The target is an Rrf2 family transcriptional regulator, or possibly one domain of it, from an unclassified member of candidate division Zixibacteria.

Target sequence: MQFTRKGDYALRAMVYLADSQNSSTHTIDEISRNSKVPRHFLAKILKDLTRANLLIAVKGARGGYRLSRQASEISLLEVIEATIGQIALNLCNEGVDRCPDSETCGLYPVWDQASTAVKNIFGQTKLSSLKSK

Starting minibinder: SPIRYVFLVFNLAHAAAKLTMKEKNKKSRRALFEIMKLLTKVLQQLLGAKSEREAARILERSIRQMKREQGGNKAGRKTIKIIEKGLREAQ

The predicted pose of the binder on its target:
């Protein structure tokens, strides 16, 4: 399932950058080696994270990527949504005007409750709390 | 950190929810919903897990339960295989 791979890879890359201090840039090769994310997947992930303003891309011979903010200011939820899109809370809003049937409509409150609980956890989990000791 | 397993299980539950919305067969939709509900309970258990090994055991037990309860349904079996693959890739 490709979406779980992309999200996992994004988390690995972000944790590596959090461990490596925010003030220095890291090349895609360096991130790939240390986070164990294949380089070609990592290129798209870094682009998505940069577009979401979680990373700063620096051009030039000493270029690379660094966190845009301190690891204590970046939530796990931000990383997830930047790479795999808005989670779960949009199932009803993903272009469906009506439920397929009454049983399917009954499922949405259970999912909404579960996804809200997990979003709260992810939103309260900062990258700094995931750094290696 | 057990958070990787919380992340994994939430993504799997999200995928199960999307499959449930698309499934037109009533019995299959119920099976997928029950898998989603079980994954939600697993998320609560993972919040208490103290290691990645404990988190993996929790998920492995839930997969066995899904197989017992929903393994007789084709859509259920298919979704369980996706979940098993996700667990192997996380390990």
């Amino acid at each position: 399932m490709q979406f779980t791979r992309k999200g996992d890879y994004a988390l690995r890359a972000m944790v590596y950058l959090a461990d490596s201090q925010n003030s220095s840039t890291h090349t895609i090769d360096e991130i790939s080696r240390n986070s164990k994310v294949p380089r070609h997947f990592l290129a798209k992930i870094l682009k998505d994270l940069t577009r979401a303003n979680l990373l700063i891309a620096v051009k030039g011979a000493r270029g690379g990527y660094r966190l845009s903010r301190q690891a204590s200011e970046i939530s796990l939820l931000e990383v997830i949504e930047a790479t795999i899109g808005q989670i779960a809370l949009n199932l009803c809003n993903e272009g469906v005007d009506r439920c397929p049937d009454s049983e399917t409509c009954g499922l949405y409150p259970v999912w909404d409750q579960a996804s809200t609980a997990v979003k709260n956890i992810f939103g309260q989990t900062k990258l700094s709390s995931l750094k290696s000791k | 950190s057990p958070i990787r397993y919380v992340f994994l299980v939430f993504n799997l539950a999200h995928a199960a929810a999307k499959l449930t919305m698309k499934e037109k067969n009533k019995k299959s939709r119920r099976a997928l919903f029950e898998i989603m509900k079980l994954l939600t309970k697993v998320l609560q258990q993972l919040l208490g897990a103290k290691s990645e090994r404990e988190a993996a055991r929790i998920l492995e037990r839930s997969i066995r339960q899904m197989k017992r309860e929903q393994g007789g349904n084709k859509a259920g079996r298919k979704t369980i295989k996706i979940i098993e693959k996700g667990l192997r890739e996380a390990q």

Every structure and outcome here is a computed prediction, untested by experiment.

## Variant 1: Ile3 and Arg29

I3N + R29P is predicted to destabilize the complex. In the starting design, binder Ile3 in helix 1 rests against target Leu76, and Arg29 in helix 2 forms a salt bridge with target Asp101. The variant cannot be placed with confidence. Losing a hydrophobic contact or putting proline in a helix could each be responsible, and we keep the starting design.

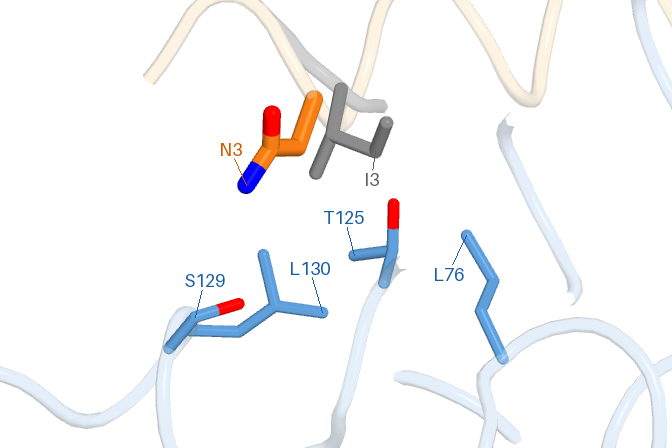
I3N, with the variant laid onto the earlier pose, shows the old side chain in gray, the new in orange, and target Leu76, Thr125, Ser129 and Leu130 in blue. Throughout, dashed lines are the polar contacts of just the one model drawn; a bond that most other predictions lack is treated as absent in the text.

## Variant 2: Phe33

With F33I, predicted stability is essentially unchanged. The phenylalanine in helix 2 lies against target Leu107, and isoleucine keeps that contact while also touching target Glu103. A smaller hydrophobic side chain seems adequate here, but without a gain it is not adopted.

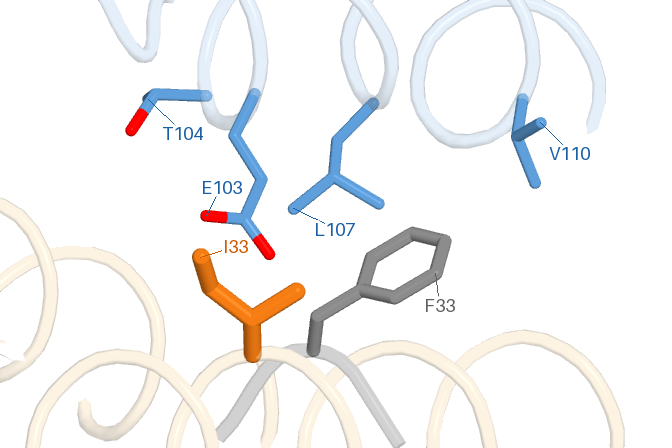
F33I is shown with target Glu103, Thr104, Leu107 and Val110.

## Variant 3: Lys26 and Met36

K26P + M36F is more likely to bind, by the model. Both sit in helix 2, where position 26 has no consistent target contact before or after. Met36 touches target Trp111, whereas phenylalanine also covers Leu107 and Val110, and binder Thr20 now meets Leu107 too. The ring plausibly fills this hydrophobic patch better, though the replacements are never tested separately. Both enter the current lead.

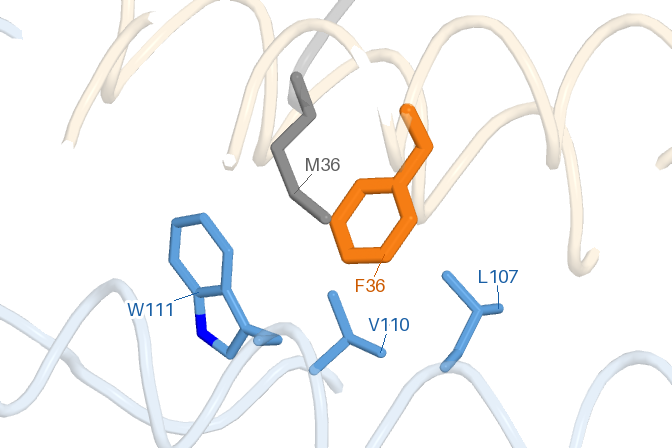
M36F appears beside target Leu107, Val110 and Trp111.

## Variant 4: Phe10

The model makes F10Q less likely to bind than the current lead. From helix 1, Phe10 reaches target Ile87, Leu89, Trp111, Ser115 and Val118. Glutamine retains only Ile87, suggesting that a polar amide is a poor substitute for a ring in these largely nonpolar surroundings.

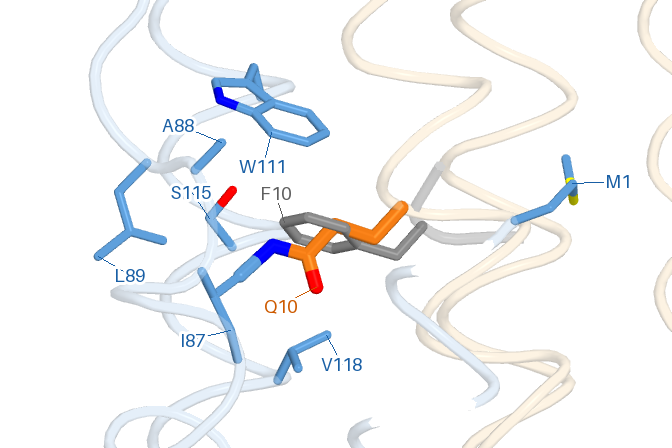
F10Q is drawn among target residues including Ile87, Leu89, Trp111 and Val118.

## Variant 5: Phe10

F10N is predicted to destabilize the complex. Where phenylalanine spans target Ile87, Trp111 and their neighbors, the short, polar asparagine leaves the binder without a reliable pose. Both amides point to a need for hydrophobic bulk, and Phe10 stays.

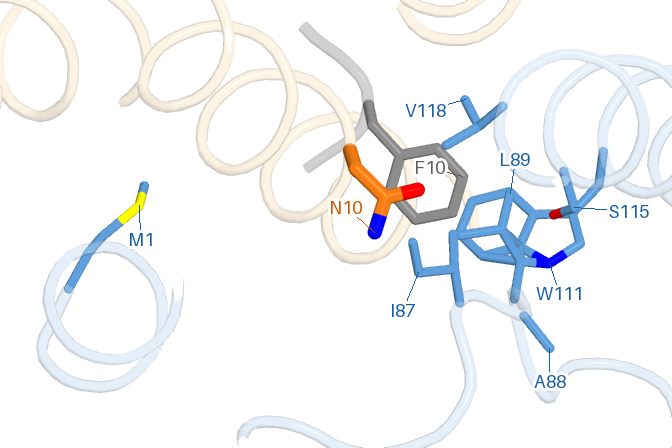
F10N is shown with nearby target residues, including Ile87, Trp111, Ser115 and Val118.

## Variant 6: Phe7

F7M, in helix 1, is predicted to stabilize the complex. Methionine preserves the ring's contacts with target Ile80 and Phe122 and adds Thr4. Farther away, binder Met21 gains target Val96 and Leu107, and binder Arg29 gains Pro100. A flexible hydrophobic chain may let the whole helix settle more comfortably. Met7 joins the current lead.

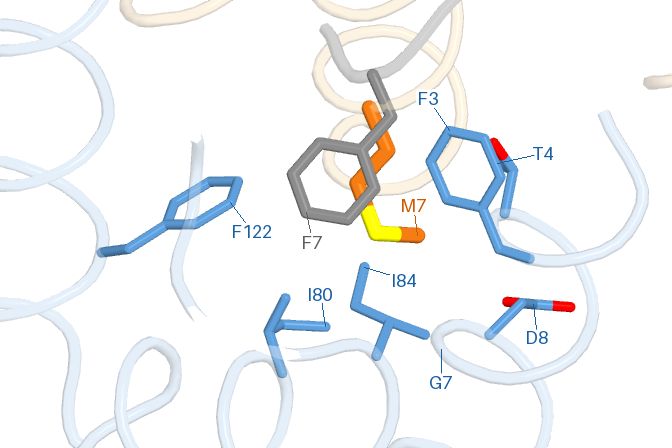
F7M sits among target residues including Phe3, Thr4, Ile80 and Phe122.

## Variant 7: Val6

V6L leaves the binder less likely to bind, by the model. Val6 in helix 1 nestles against target Val118 and Phe122. Leucine loses both and only grazes Leu76, while neighboring binder Met7 also loses Phe122. The space probably suits the more compact valine, which we retain.

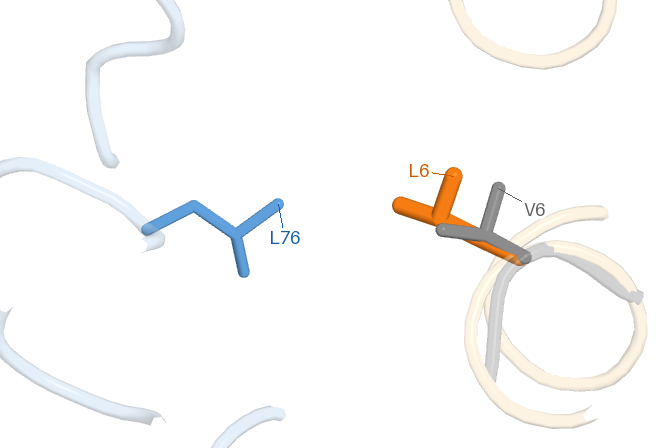
V6L is shown near target Leu76, with the old binder laid onto the new pose.

## Variant 8: Met7 and Thr40

Together, M7I + T40V are predicted to destabilize the complex. Ile7 touches target Thr4, Ile80 and Phe122, just as methionine does. In helix 2, Val40 matches threonine's contacts with target Val110 and Ala114. The contacts therefore explain nothing, neither replacement can be singled out, and both are dropped.

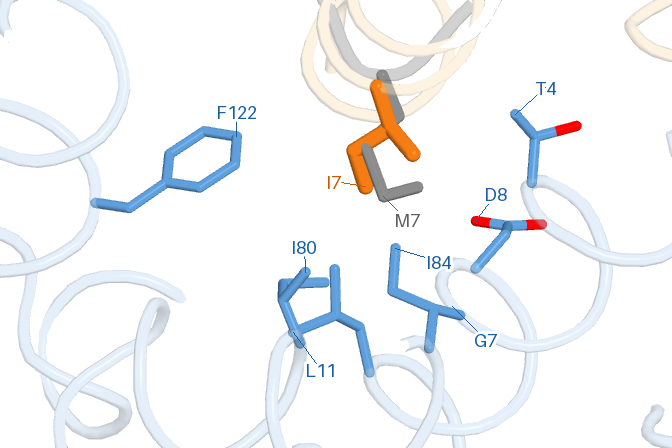
M7I is drawn with target residues including Thr4, Ile80, Ile84 and Phe122.

## Variant 9: Met21 and Arg29

By the model, M21Q + R29I is less likely to bind. Met21 in helix 1 lies against target Val96, Cys99, Pro100, Leu107 and Tyr108, while glutamine merely brushes Leu91 and Thr104. Ile29 exchanges arginine's Pro100 contact and Asp101 salt bridge for target Leu107. The pose shifts, and binder positions 3, 6 and 7 lose hydrophobic contacts. Giving up methionine's nonpolar packing is a plausible cause, but the pair cannot be disentangled. We keep neither.

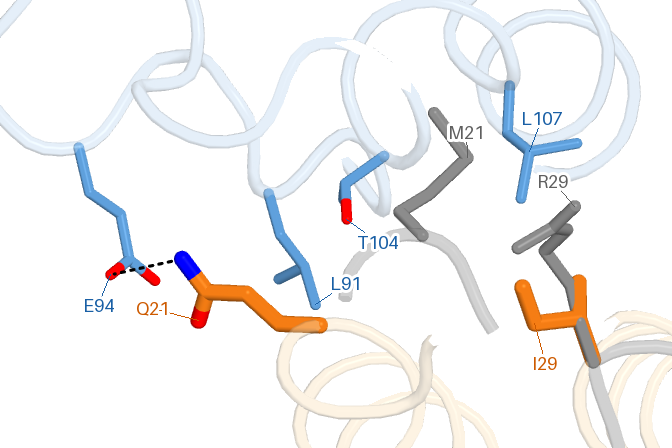
M21Q + R29I appears with target Leu91, Glu94, Thr104 and Leu107, the old binder laid onto the new pose.

## Variant 10: Leu47

L47Q is predicted to stabilize the complex by a large margin. Leu47 in helix 2 contacts target Ala117, Val118 and Ile121, and glutamine keeps only Ile121, so local packing does not explain the gain.

Helix 1 changes too. Binder Ile3 gains target Phe122, Val6 gains Ile121, and Met7 trades Thr4 for Phe3. Binder Arg4 also no longer sits near the like-charged target Arg12. The benefit may come from this reseating, and the variant becomes the current lead.

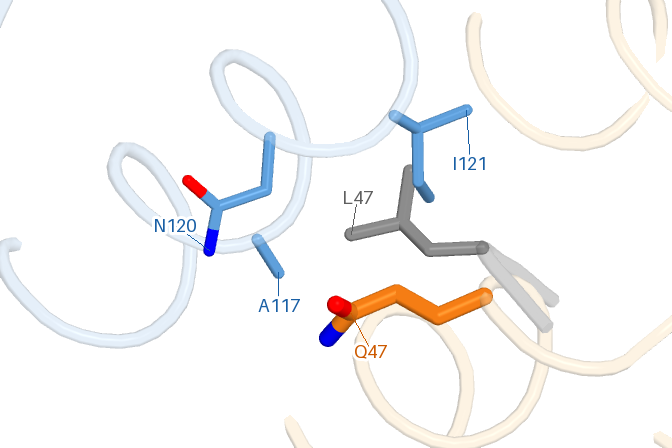
L47Q is shown with target Ala117, Asn120 and Ile121, the old binder laid onto the new pose.

## Variant 11: Gln47

Q47T is far less likely to bind, by the model. Threonine still touches target Ile121, but binder Met21 loses target Leu91, and binder Phe33 and Lys37 lose Val110. Polarity alone is apparently not enough. Threonine branches close to the backbone, which may suit this helix poorly, so Gln47 stays.

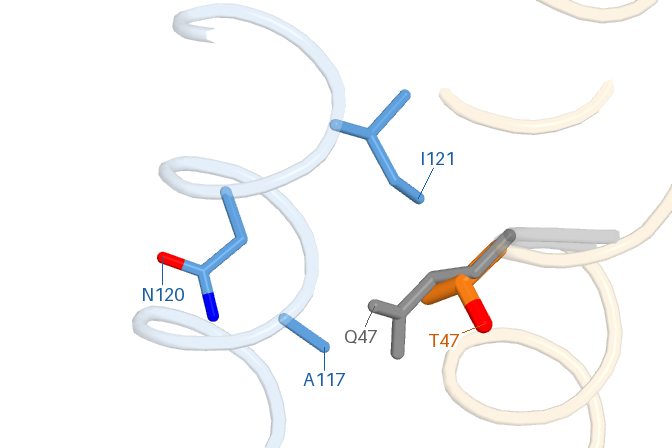
Q47T is drawn beside target Ala117, Asn120 and Ile121.

## Variant 12: Arg29 and Leu46

R29H + L46M makes little difference to predicted stability. In the current lead, Arg29 forms its salt bridge with target Glu103, whereas histidine finds no lasting partner. Position 46, also in helix 2, only skims target Ile121 with either side chain. The salt bridge looks dispensable, at least in this pairing, and the current lead stands.

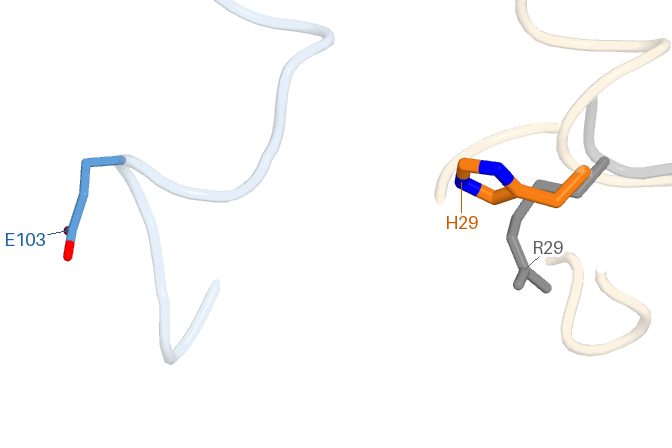
R29H is shown with target Glu103.

## Variant 13: Leu43

For L43Y, the prediction is a strongly destabilized complex. Tyrosine in helix 2 meets the same target Ala114 and Val118 as leucine. However, binder Val6 loses target Ile121, Lys37 loses Val110, and Asn11 loses its hydrogen bond to the backbone of target Phe3. A new salt bridge from binder Arg4 to target Asp8 does not compensate. The larger ring may wedge the surfaces apart, and we keep leucine.

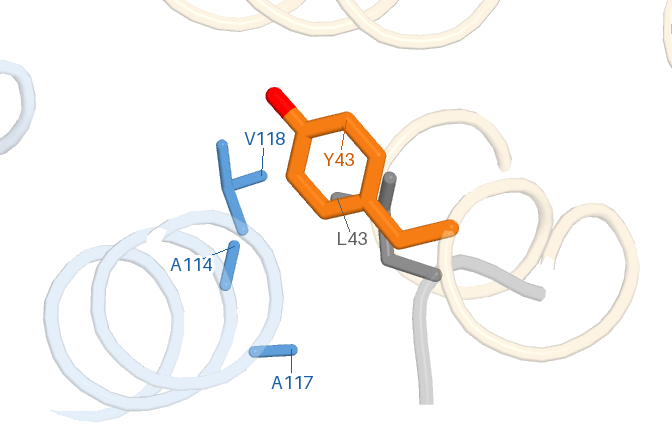
L43Y appears against target Ala114, Ala117 and Val118.

## Variant 14: Gln47

Q47D is about as likely to bind as the current lead, by the model. Aspartate touches target Ile121 as glutamine does, with no other contact changes. Taking leucine and threonine into account, the position may prefer a polar side chain that does not branch next to the backbone. Glutamine remains.

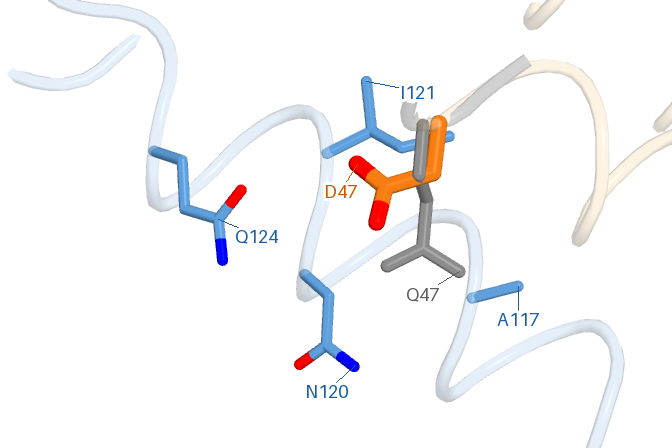
Q47D is drawn with target Ala117, Asn120, Ile121 and Gln124.

## Variant 15: His14

H14Y is predicted to destabilize the complex. His14 in helix 1 leans on target Trp111. Tyrosine keeps that contact, adds target Phe3, Asn90 and Leu91, and donates or accepts a hydrogen bond at Glu94. Yet binder Asn11 loses its hydrogen bond to the target's Phe3 backbone. The extra bulk may disturb a better arrangement nearby, so histidine stays.

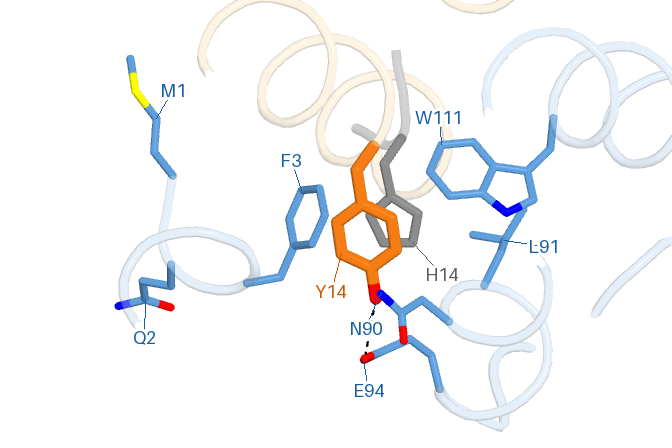
H14Y is shown among target residues including Phe3, Leu91, Glu94 and Trp111.

## Variant 16: Phe33

The model finds F33W less likely to bind. Phe33 now covers target Gly106, Leu107 and Val110. Tryptophan loses Val110, as does binder Lys37, and binder Thr40 loses target Gln113. Since isoleucine was tolerated in an earlier design, excess size is the likely problem, and Phe33 is retained.

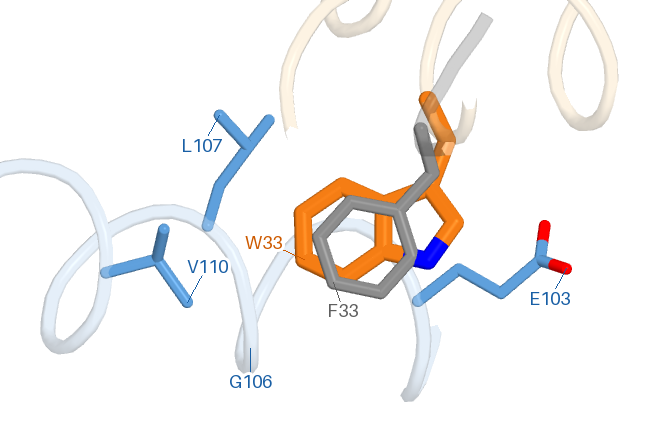
F33W appears beside target Glu103, Gly106, Leu107 and Val110.

## Variant 17: Lys18

Predicted stability hardly moves with K18W. Lys18 in helix 1 only grazes target Glu94, and tryptophan makes similarly faint contact with Leu91. The position seems too peripheral for a large ring to help, and the replacement is not kept.

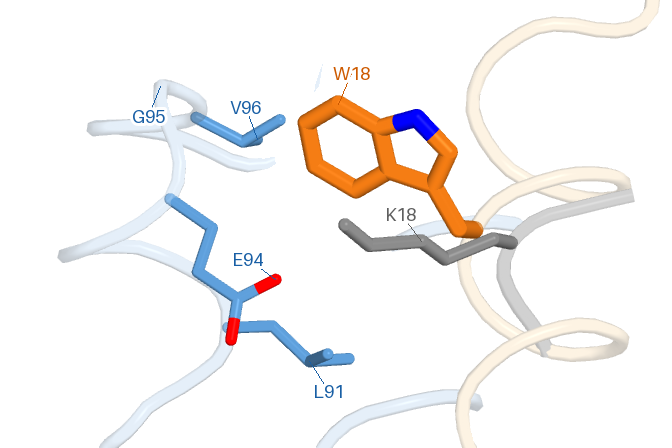
K18W is drawn near target Leu91, Glu94, Gly95 and Val96.

## What this target wants

The best design is variant 10, carrying F7M + K26P + M36F + L47Q. It has a confidently modelled interface and is far more likely to bind than the starting design, by the model.

Final sequence: SPIRYVMLVFNLAHAAAKLTMKEKNPKSRRALFEIFKLLTKVLQQLQGAKSEREAARILERSIRQMKREQGGNKAGRKTIKIIEKGLREAQ

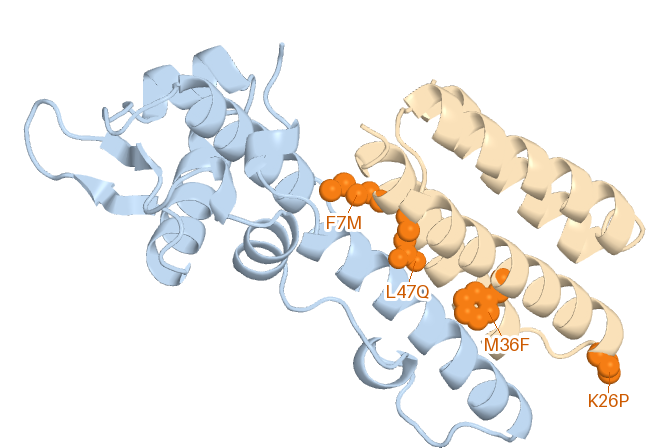
The final complex shows the target in pale blue, the binder in pale orange, and side chains that differ from the start as orange spheres.

The predictions favor two binder helices presenting well-fitted, mostly hydrophobic side chains. In helix 1, they favor compact Val6 and flexible Met7 against target Phe122, and the Phe10 ring against target Ile87, Trp111 and Val118. The best design also keeps Ile3 on target Leu76, His14 on Trp111, Met21 on Leu91, Val96 and Leu107, and Asn11 hydrogen-bonded to the Phe3 backbone.

In helix 2, the predictions favor a medium-sized hydrophobic residue at 33 and, with credit shared with Pro26, phenylalanine at 36, covering target Leu107 and Val110. Position 43 suits leucine against target Ala114 and Val118, while 47 suits glutamine or aspartate beside target Ile121.

They argue against amides at 10, threonine or leucine at 47, and the larger side chains tried at 6, 14, 33 and 43. Extra contacts at one residue are a poor guide, because predicted gains and losses often come with changes across the rest of the interface.